Scientist: The target is an antibiotic biosynthesis monooxygenase from Clostridia: MIKIVAKNYVKADKVNDYIELAKKLVKATNDKDAGCLHYQLYQDATDPQVLTFLEEWESDEHLKQHMEAEHFKEMVPALSEFQEKPGELNIYQVVK

The starting antibody Fv, numbered sequentially along its heavy chain (HC) and light chain (LC), is: VH: EVQLVESGAEVKKPGSSVKVSCKASGDIIRNLVLSWVRQAPGQGLEWMGGILVLIDLKNYAQKFQGRVTITADESTSTAYMELSSLRSEDTAVYYCARIYLHNSKGPIFAFGLDVWGQGTTVTVSS VL: QSALTQPASVSGSLGQSVTISCTGSSSDVGRLKFVSWYQQHPGKAPNLMIYDTTRQSGVSNRFSGSKSGNTASLTISGLQAEDEADYYCSSSAGKEGGVFGGGTKLTVL

In silico complex, binder last:
Amino acid sequence: MIKIVAKNYVKADKVNDYIELAKKLVKATNDKDAGCLHYQLYQDATDPQVLTFLEEWESDEHLKQHMEAEHFKEMVPALSEFQEKPGELNIYQVVK
Amino acid sequence: EVQLVESGAEVKKPGSSVKVSCKASGDIIRNLVLSWVRQAPGQGLEWMGGILVLIDLKNYAQKFQGRVTITADESTSTAYMELSSLRSEDTAVYYCARIYLHNSKGPIFAFGLDVWGQGTTVTVSS
Amino acid sequence: QSALTQPASVSGSLGQSVTISCTGSSSDVGRLKFVSWYQQHPGKAPNLMIYDTTRQSGVSNRFSGSKSGNTASLTISGLQAEDEADYYCSSSAGKEGGVFGGGTKLTVL
């Protein structure tokens, strides 16, 4: 099982546009991507410009398939247009 | 601190292949995003491809698609770049480099290369 | 995919300032988004100086990065002899992979 924290810094005047498109990505991912255990958009409780995807994937291969999917390849670049600076991607494994 | 140490210089004939190694220390290689960048004599930097090691997600520059293979071996903490069907214009210094900060969703393999190997000189000559 | 455009060379005198530009293309593939800047001395690997507009740890505050529209700029103030090197921009532009500018040779007079 792989956990992902994908933190994004969105332009102040683009927060609503970002959320609208990101919700479509969330829906497409939950509908289409095998091994998706959790995939949701969260907004920081104190900074509305900070929008984070929290994800859980059954395996490495499922996450790879997600990142190769057409909805990912189309929507992720479009979401980046709303970012004010580069985001942060943290990838975690279960400690054994 | 992460360090990247590359294999030694190589002299190759046209039509052969080369496999350059890049040994990582200071972090487990599974946590790394690595790129391969080359520089021909007197020329600029040219991105060849990269790997998100955790999930074996690879991306190659279109120019090298079909000739380049990038792999990682977690047991030896070593990444490899293999370039086949070598030509004289493949004579270059080959660098491996790490992307730190795990930028954005989707790999951006030429942006934010904060740790570099020392470079491997590959000479292709008759 | 479109290359990032940098001037081939720039020069400046000791103590002066210089600016190196990095311009993306107008196409979606070559459009500049986030930029990084690298310094490379002869015979050595490149060294990351600026990540987007943020100066990396250990980099002198004489180096600054800025971005406006489709152009990024690296400004080096108070030029010193050791600043003589090649400078490359790279960008998150394009569908896959990265792209480097052609490089700029800085000569300190």
């Amino acid at each position: 099982m792989i956990k992902i924290v994908a933190k994004n810094y969105v332009k102040a005047d683009k927060v609503n546009d970002y959320i609208e498109l990101a919700k479509k990505l969330v829906k497409a991912t939950n509908d289409k991507d095998a091994g998706c255990l959790h995939y949701q958009l969260y907004q920081d409780a104190t900074d509305p410009q900070v929008l984070t995807f929290l994800e859980e994937w059954e395996s490495d291969e499922h996450l790879k398939q997600h990142m190769e999917a057409e909805h990912f390849k189309e929507m992720v670049p479009a979401l980046s247009e709303f970012q004010e600076k580069p985001g942060e991607l943290n990838i975690y494994q279960v400690v054994k | 601190e992460v360090q990247l140490v590359e294999s030694g210089a190589e002299v190759k004939k046209p039509g052969s292949s080369v496999k350059v190694s890049c040994k990582a220390s200071g972090d487990i290689i599974r946590n790394l995003v690595l790129s391969w960048v080359r520089q021909a004599p007197g020329q600029g930097l040219e991105w060849m491809g990269g790997i998100l090691v955790l999930i074996d997600l690879k991306n190659y520059a279109q120019k090298f698609q079909g000739r380049v293979t990038i792999t990682a071996d977690e047991s030896t903490s070593t990444a490899y770049m293999e370039l086949s069907s070598l030509r004289s214009e493949d004579t270059a210094v080959y660098y491996c480099a790490r992307i730190y900060l795990h930028n954005s969703k989707g790999p951006i393999f030429a942006f934010g290369l904060d740790v570099w190997g020392q470079g491997t000189t590959v000479t292709v000559s008759s | 995919q479109s290359a990032l455009t940098q001037p081939a060379s720039v020069s400046g005198s000791l103590g002066q300032s210089v600016t190196i530009s990095c311009t993306g293309s107008s196409s979606d593939v070559g459009r500049l988004k986030f930029v990084s800047w690298y310094q490379q001395h002869p015979g050595k690997a490149p060294n990351l100086m600026i990540y987007d507009t943020t100066r990396q740890s250990g980099v002198s505050n004489r180096f600054s990065g800025s971005k406006s529209g489709n152009t990024a700029s690296l400004t080096i103030s108070g030029l010193q002899a050791e600043d003589e090197a090649d400078y490359y921009c790279s960008s998150s532009a394009g569908k896959e992979g990265g792209v480097f500018g052609g490089g700029t040779k800085l000569t300190v007079l």

Colleague: All the structures and outcomes here are model predictions rather than experimental measurements.

Scientist: What does the first step, HC G106I, do?

Colleague: Its predicted effect is neutral. HC Gly106, in CDR-H3, only grazes target Met67, while isoleucine rests against the target's helical Val76. That new hydrophobic contact brings no clear advantage, so the starting design remains the best design so far.

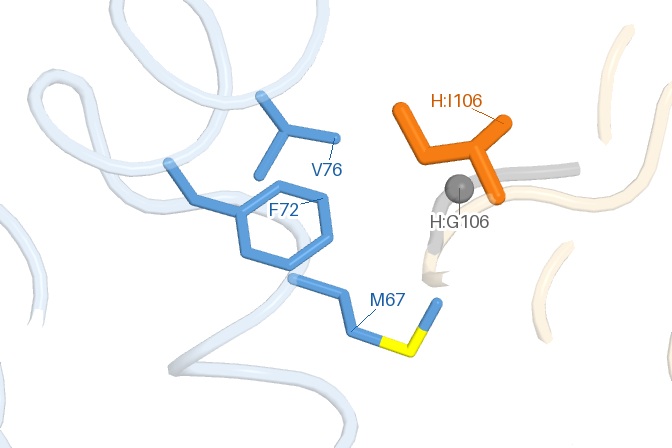
HC G106I is shown with the old residue in gray, the new one in orange, and target Met67, Phe72 and Val76 in blue. Throughout, dashed lines are the polar contacts of just the one model drawn; the text goes by what most predictions agree on, which may be fewer bonds.

Scientist: How about HC I55D, in CDR-H2?

Colleague: The predicted effect is strongly negative. HC Ile55 lies against Asp60, Leu63 and Lys64 on a target helix, and the aspartate variant has no reliably predicted binding position. Aspartate would remove hydrophobic cover from target Leu63 and bring a negative charge near target Asp60, either of which could be costly.

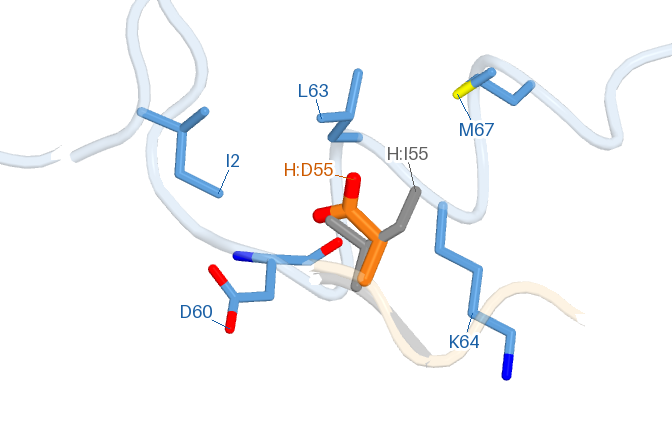
HC I55D is laid onto the earlier design's pose, near target Asp60, Leu63 and Lys64.

Scientist: And LC F34G, in CDR-L1?

Colleague: It has a large negative predicted effect. The ring of LC Phe34 sits against Lys85 and Pro86 in a target loop. Without it, the antibody cannot be placed with confidence. Aromatic rings pair well with proline, and glycine probably gives up that packing while making CDR-L1 more flexible.

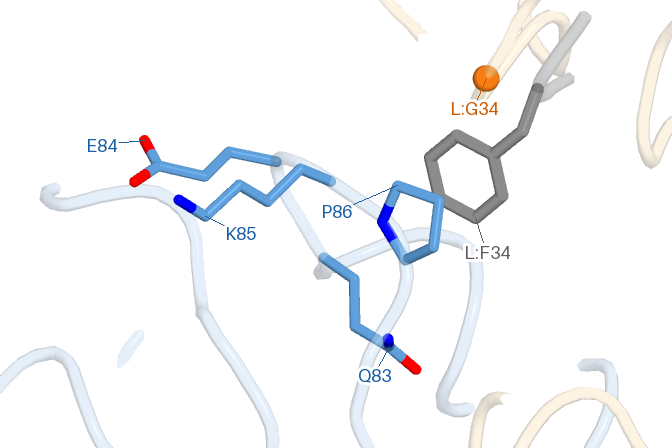
LC F34G appears beside the target loop from Gln83 to Pro86.

Scientist: What happens with LC Y51V?

Colleague: The predicted effect is negative. LC Tyr51 is a framework residue, yet it reaches target Pro86. Valine's contacts are uncertain because the modelled complex is unreliable, but its short, branched side chain may fail to span the distance that the tyrosine ring covers.

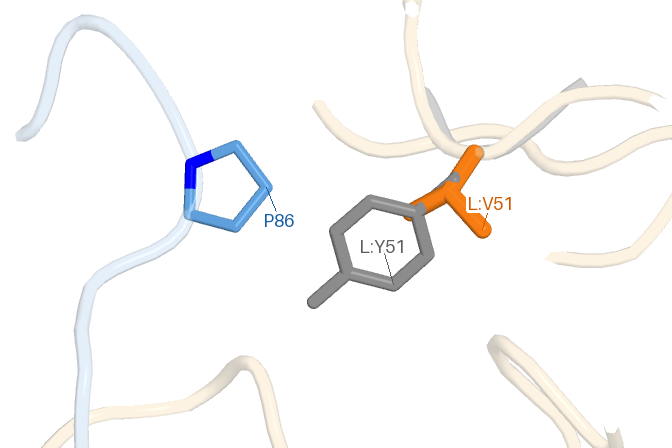
LC Y51V is shown with target Pro86.

Scientist: The next step pairs HC L52I with HC N103Q. How does it fare?

Colleague: Together their predicted effect is strongly negative. HC Leu52 in CDR-H2 meets Ile91 on a target strand, and HC Asn103 in CDR-H3 just brushes target Gly87. No trustworthy pose emerges for the pair. Both substitutions keep the general chemistry, so shape may be the problem: isoleucine branches closer to the backbone, and glutamine is longer. Neither can be blamed alone.

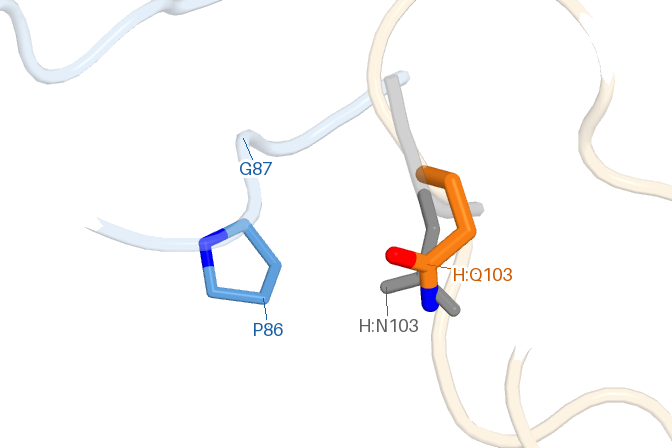
HC N103Q is drawn near target Pro86 and Gly87.

Scientist: What about HC L57K?

Colleague: That substitution is strongly negative in the predictions. HC Leu57, in CDR-H2, nestles against the target's helical Met67 and Glu68, whereas the lysine variant's placement is uncertain. Lysine might seem a natural partner for the glutamate, but the result suggests that compact hydrophobic packing against the methionine matters more.

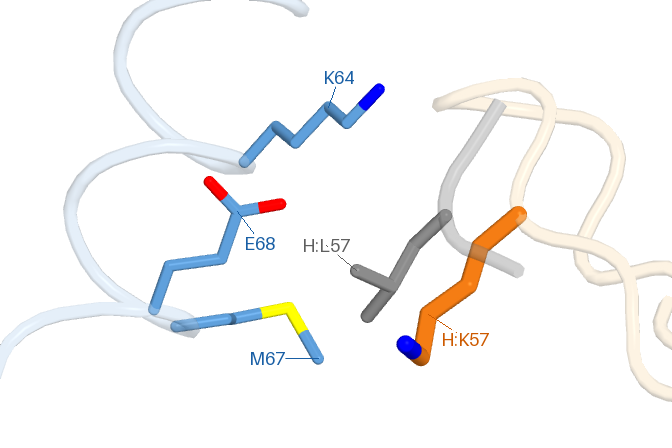
HC L57K appears with target Lys64, Met67 and Glu68.

Scientist: And HC I55G together with HC L101R?

Colleague: The combination has a negative predicted effect. Glycine removes the HC Ile55 side chain that covers target Asp60, Leu63 and Lys64. Arginine adds length and charge in CDR-H3, where HC Leu101 has only marginal contact with target Leu89. The new contacts cannot be read with confidence. Lost helix packing would fit the HC I55D result, though this step does not separate the two substitutions.

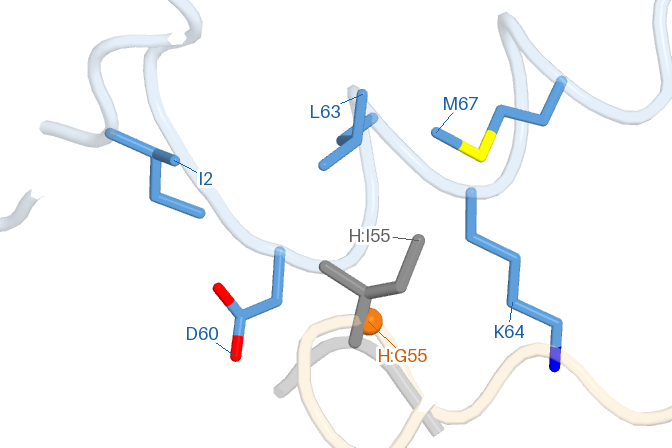
HC I55G is shown near target Asp60, Leu63, Lys64 and Met67.

Scientist: What does LC F34Q give?

Colleague: A strongly negative predicted effect. The aromatic contact with target Lys85 and Pro86 gives way to an unreliable pose. Glutamine keeps some bulk, unlike glycine, but it is polar and flexible. This suggests that the target loop needs a broad nonpolar face here.

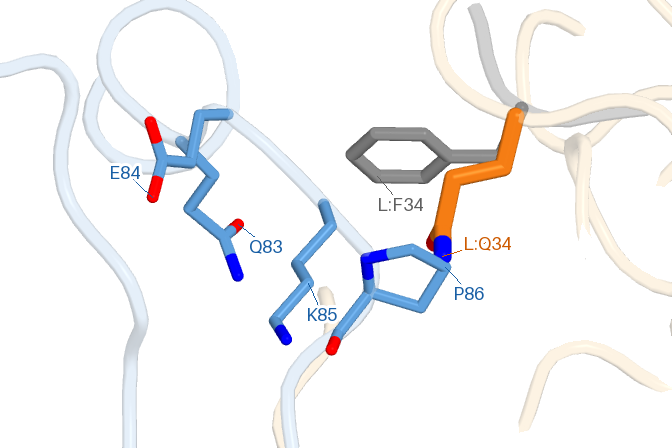
LC F34Q is overlaid on the earlier design's pose, beside target Gln83, Glu84, Lys85 and Pro86.

Scientist: How do HC L101I and LC D52M do together?

Colleague: Their predicted effect is negative. HC Leu101 only skims target Leu89, while LC Asp52, in CDR-L2, sits against target Pro86. The variant has no dependable pose, so contacts do not explain the loss. A more hydrophobic side chain beside the proline is not enough to improve this combination.

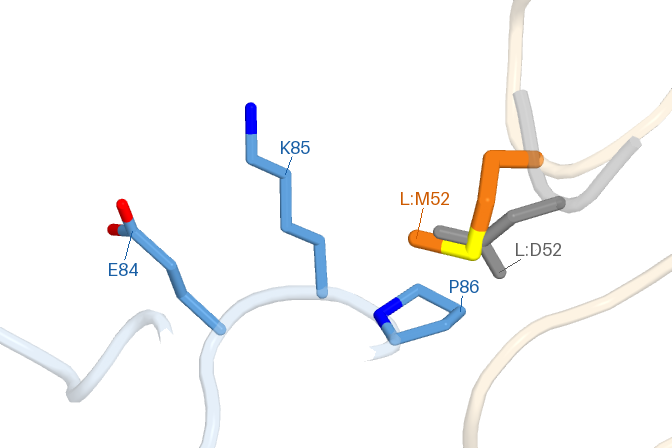
LC D52M is drawn with target Glu84, Lys85 and Pro86.

Scientist: Next come LC R31A and LC F34L, both in CDR-L1.

Colleague: The predicted effect is large and negative. Alanine cannot keep the salt bridge from LC Arg31 to target Glu81, and leucine replaces the ring lying on target Lys85 and Pro86. The resulting arrangement is uncertain. Leucine is hydrophobic but has no flat face, so the cost could come from altered packing, the missing charge pair, or both.

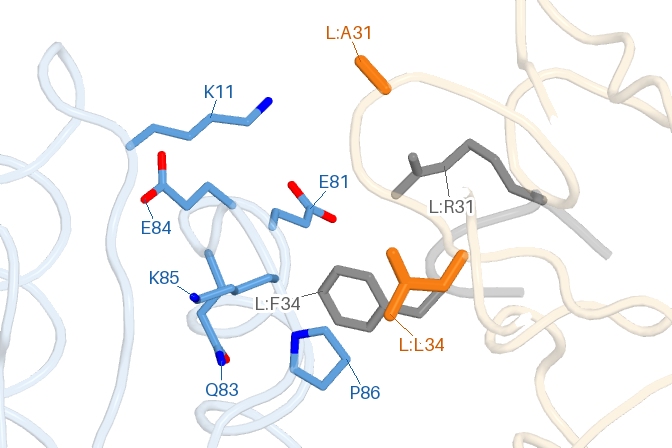
LC R31A and LC F34L appear near target Glu81 and the loop from Gln83 to Pro86.

Scientist: What is the outcome for HC D56P?

Colleague: Strongly negative, by prediction. HC Asp56 in CDR-H2 uses its backbone to hydrogen-bond with target Lys64, and the proline variant cannot be positioned reliably. Proline restricts backbone angles and lacks an amide hydrogen, so it may distort the turn that presents HC Ile55 and Leu57 to the target.

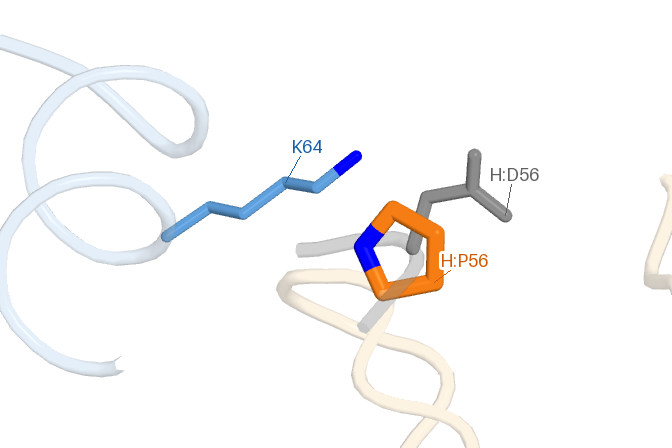
HC D56P is shown with target Lys64.

Scientist: And HC L54I, in the same loop?

Colleague: The prediction is essentially unchanged. Leucine and isoleucine both lean on target Ile91, so this hydrophobic contact appears to tolerate either branching pattern. The substitution is not carried forward, and the starting design is still the best design so far.

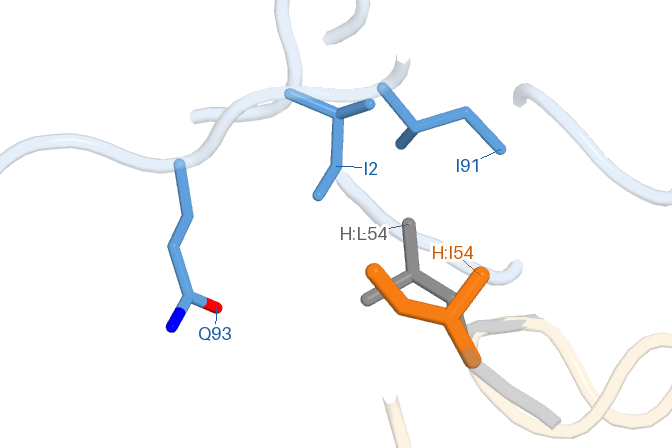
HC L54I is drawn among target Ile2, Ile91 and Gln93.

Scientist: How does HC R30S, in CDR-H1, turn out?

Colleague: Its predicted effect is negative. HC Arg30 hydrogen-bonds to Gln93, in a loop near the target's C-terminus. Serine can also form hydrogen bonds but is probably too short to reach, although the variant's pose is too uncertain to confirm that.

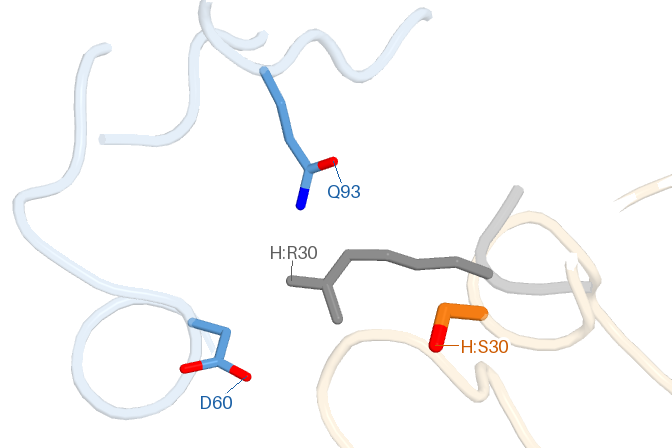
HC R30S appears with target Asp60 and Gln93.

Scientist: What about HC L101K with HC K105E, both in CDR-H3?

Colleague: The predicted effect is positive, and this becomes the best design so far. HC position 101 trades a faint contact with target Leu89 for an equally faint one with target Glu88. HC Lys105 hydrogen-bonds to target Tyr39, forms a salt bridge with target Glu55, and lies against target Phe53, Phe72 and Val76. HC Glu105 instead rests on target Ser80. Elsewhere, LC Phe34 gains contact with target Glu84.

Those lost interactions make the gain hard to explain from contacts alone. Perhaps burying a charged lysine among nonpolar residues costs more than its polar partners repay, but neither substitution is tested alone. Both are carried forward.

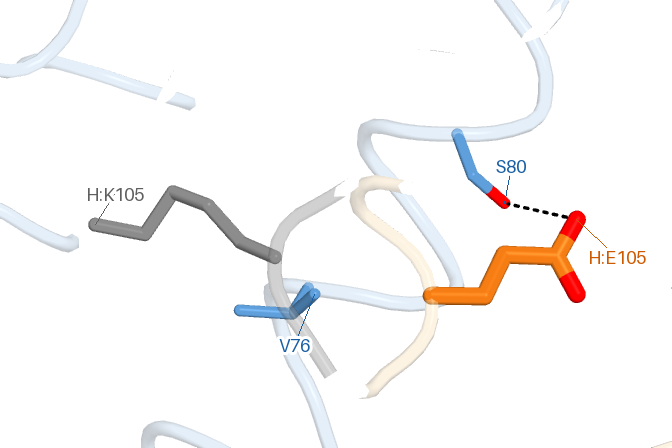
HC K105E is shown near target Val76 and Ser80, with the old binder laid onto the new pose.

Scientist: From that design, what do HC D56N and LC D52S do?

Colleague: They have a strongly negative predicted effect. In the best design so far, HC Asp56 makes a salt bridge to target Lys64 as well as its backbone hydrogen bond. Asparagine keeps the hydrogen bond but loses the bridge. LC Ser52 still meets target Pro86, as aspartate does. The lost charge pair is a plausible cause, though the LC substitution also removes a negative charge and may contribute.

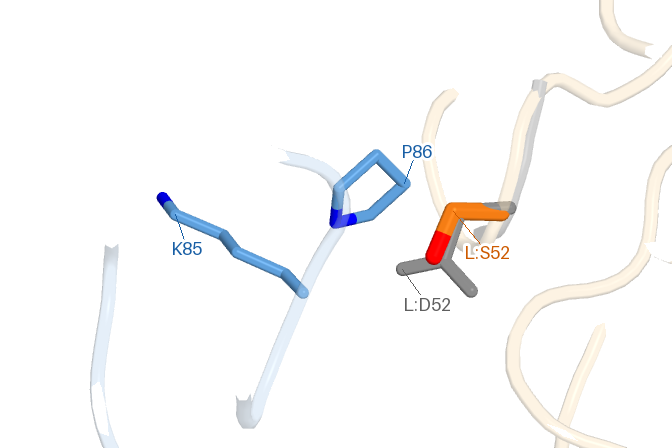
LC D52S is drawn beside target Lys85 and Pro86.

Scientist: And HC L57V combined with LC F34V?

Colleague: For this pair, the predicted effect is strongly negative. HC Leu57 covers target Met67 and Glu68, and LC Phe34 now spans the target loop from Gln83 to Pro86. With both valines, no convincing complex is predicted. Each site stays hydrophobic but loses reach, which may leave gaps at two separate patches. Neither substitution is kept.

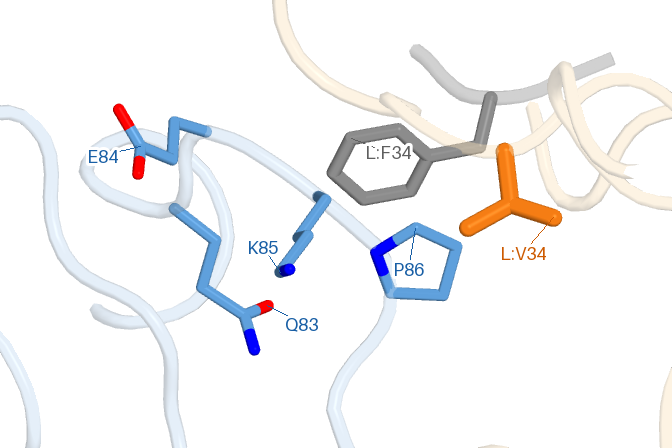
LC F34V is superimposed on the earlier design's pose, alongside target Gln83 through Pro86.

Scientist: What happens with HC H102L, in CDR-H3?

Colleague: This substitution has a positive predicted effect and is kept. HC His102 lies against target Leu89 and hydrogen-bonds to its backbone. Leucine makes a backbone-to-backbone hydrogen bond with that residue and packs against both target Leu89 and Ile91. Nearby, HC Ser104 gains contact with target Gly87. An aliphatic side chain probably suits this hydrophobic strand surface better than a polar histidine, while the backbone supplies the hydrogen bond.

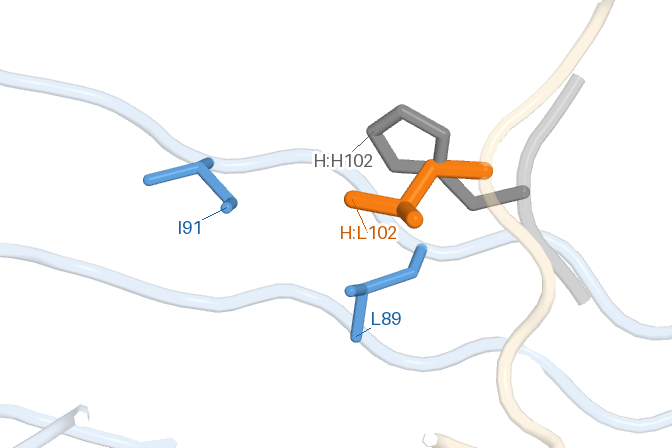
HC H102L appears with target Leu89 and Ile91.

Scientist: Which design is best overall?

Colleague: The one carrying HC L101K, HC H102L and HC K105E. Relative to the start, their combined predicted effect is strongly positive, and the interface is modelled with confidence. Its sequence is: VH: EVQLVESGAEVKKPGSSVKVSCKASGDIIRNLVLSWVRQAPGQGLEWMGGILVLIDLKNYAQKFQGRVTITADESTSTAYMELSSLRSEDTAVYYCARIYKLNSEGPIFAFGLDVWGQGTTVTVSS VL: QSALTQPASVSGSLGQSVTISCTGSSSDVGRLKFVSWYQQHPGKAPNLMIYDTTRQSGVSNRFSGSKSGNTASLTISGLQAEDEADYYCSSSAGKEGGVFGGGTKLTVL

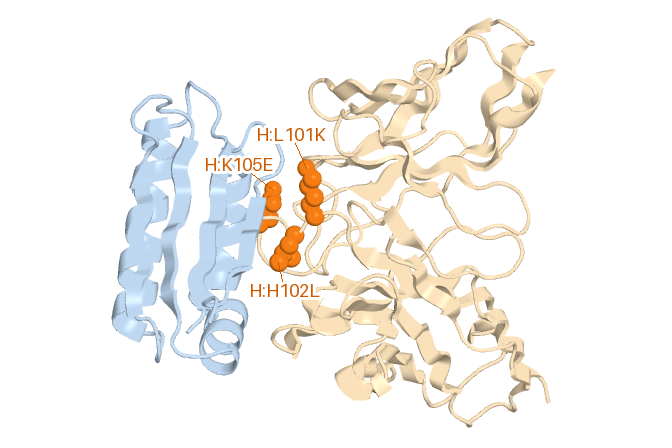
The final complex shows the target in pale blue and the binder in pale orange, with the side chains from HC L101K, H102L and K105E as orange spheres.

Scientist: So what does this target want from a binder?

Colleague: The predictions favor nonpolar packing at three patches. On the target's strand, Leu89 and Ile91 suit leucine at HC 102, with its backbone hydrogen bond, and Ile91 accepts leucine or isoleucine at HC 54. The target's helical surface around Leu63 and Met67 suits HC Ile55 and Leu57. The target loop around Pro86 favors the aromatic ring of LC Phe34, with HC Phe111 and LC Asp52 alongside.

Polar contacts surround that packing. HC Asp56 pairs with target Lys64, LC Arg31 and Lys33 pair with target Glu81, and HC Ser104 hydrogen-bonds to target Asn8 and Gln83. HC Lys101 and Glu105 are favored as a pair. HC Arg30 and LC Tyr51 also seem worth keeping, although neither is among the final model's main contacts.

The predictions disfavor aspartate at HC 55, lysine at HC 57, proline at HC 56, and loss of the ring at LC 34. Removing the salt bridges to target Lys64 or Glu81 looks risky too, though that evidence comes only from paired substitutions.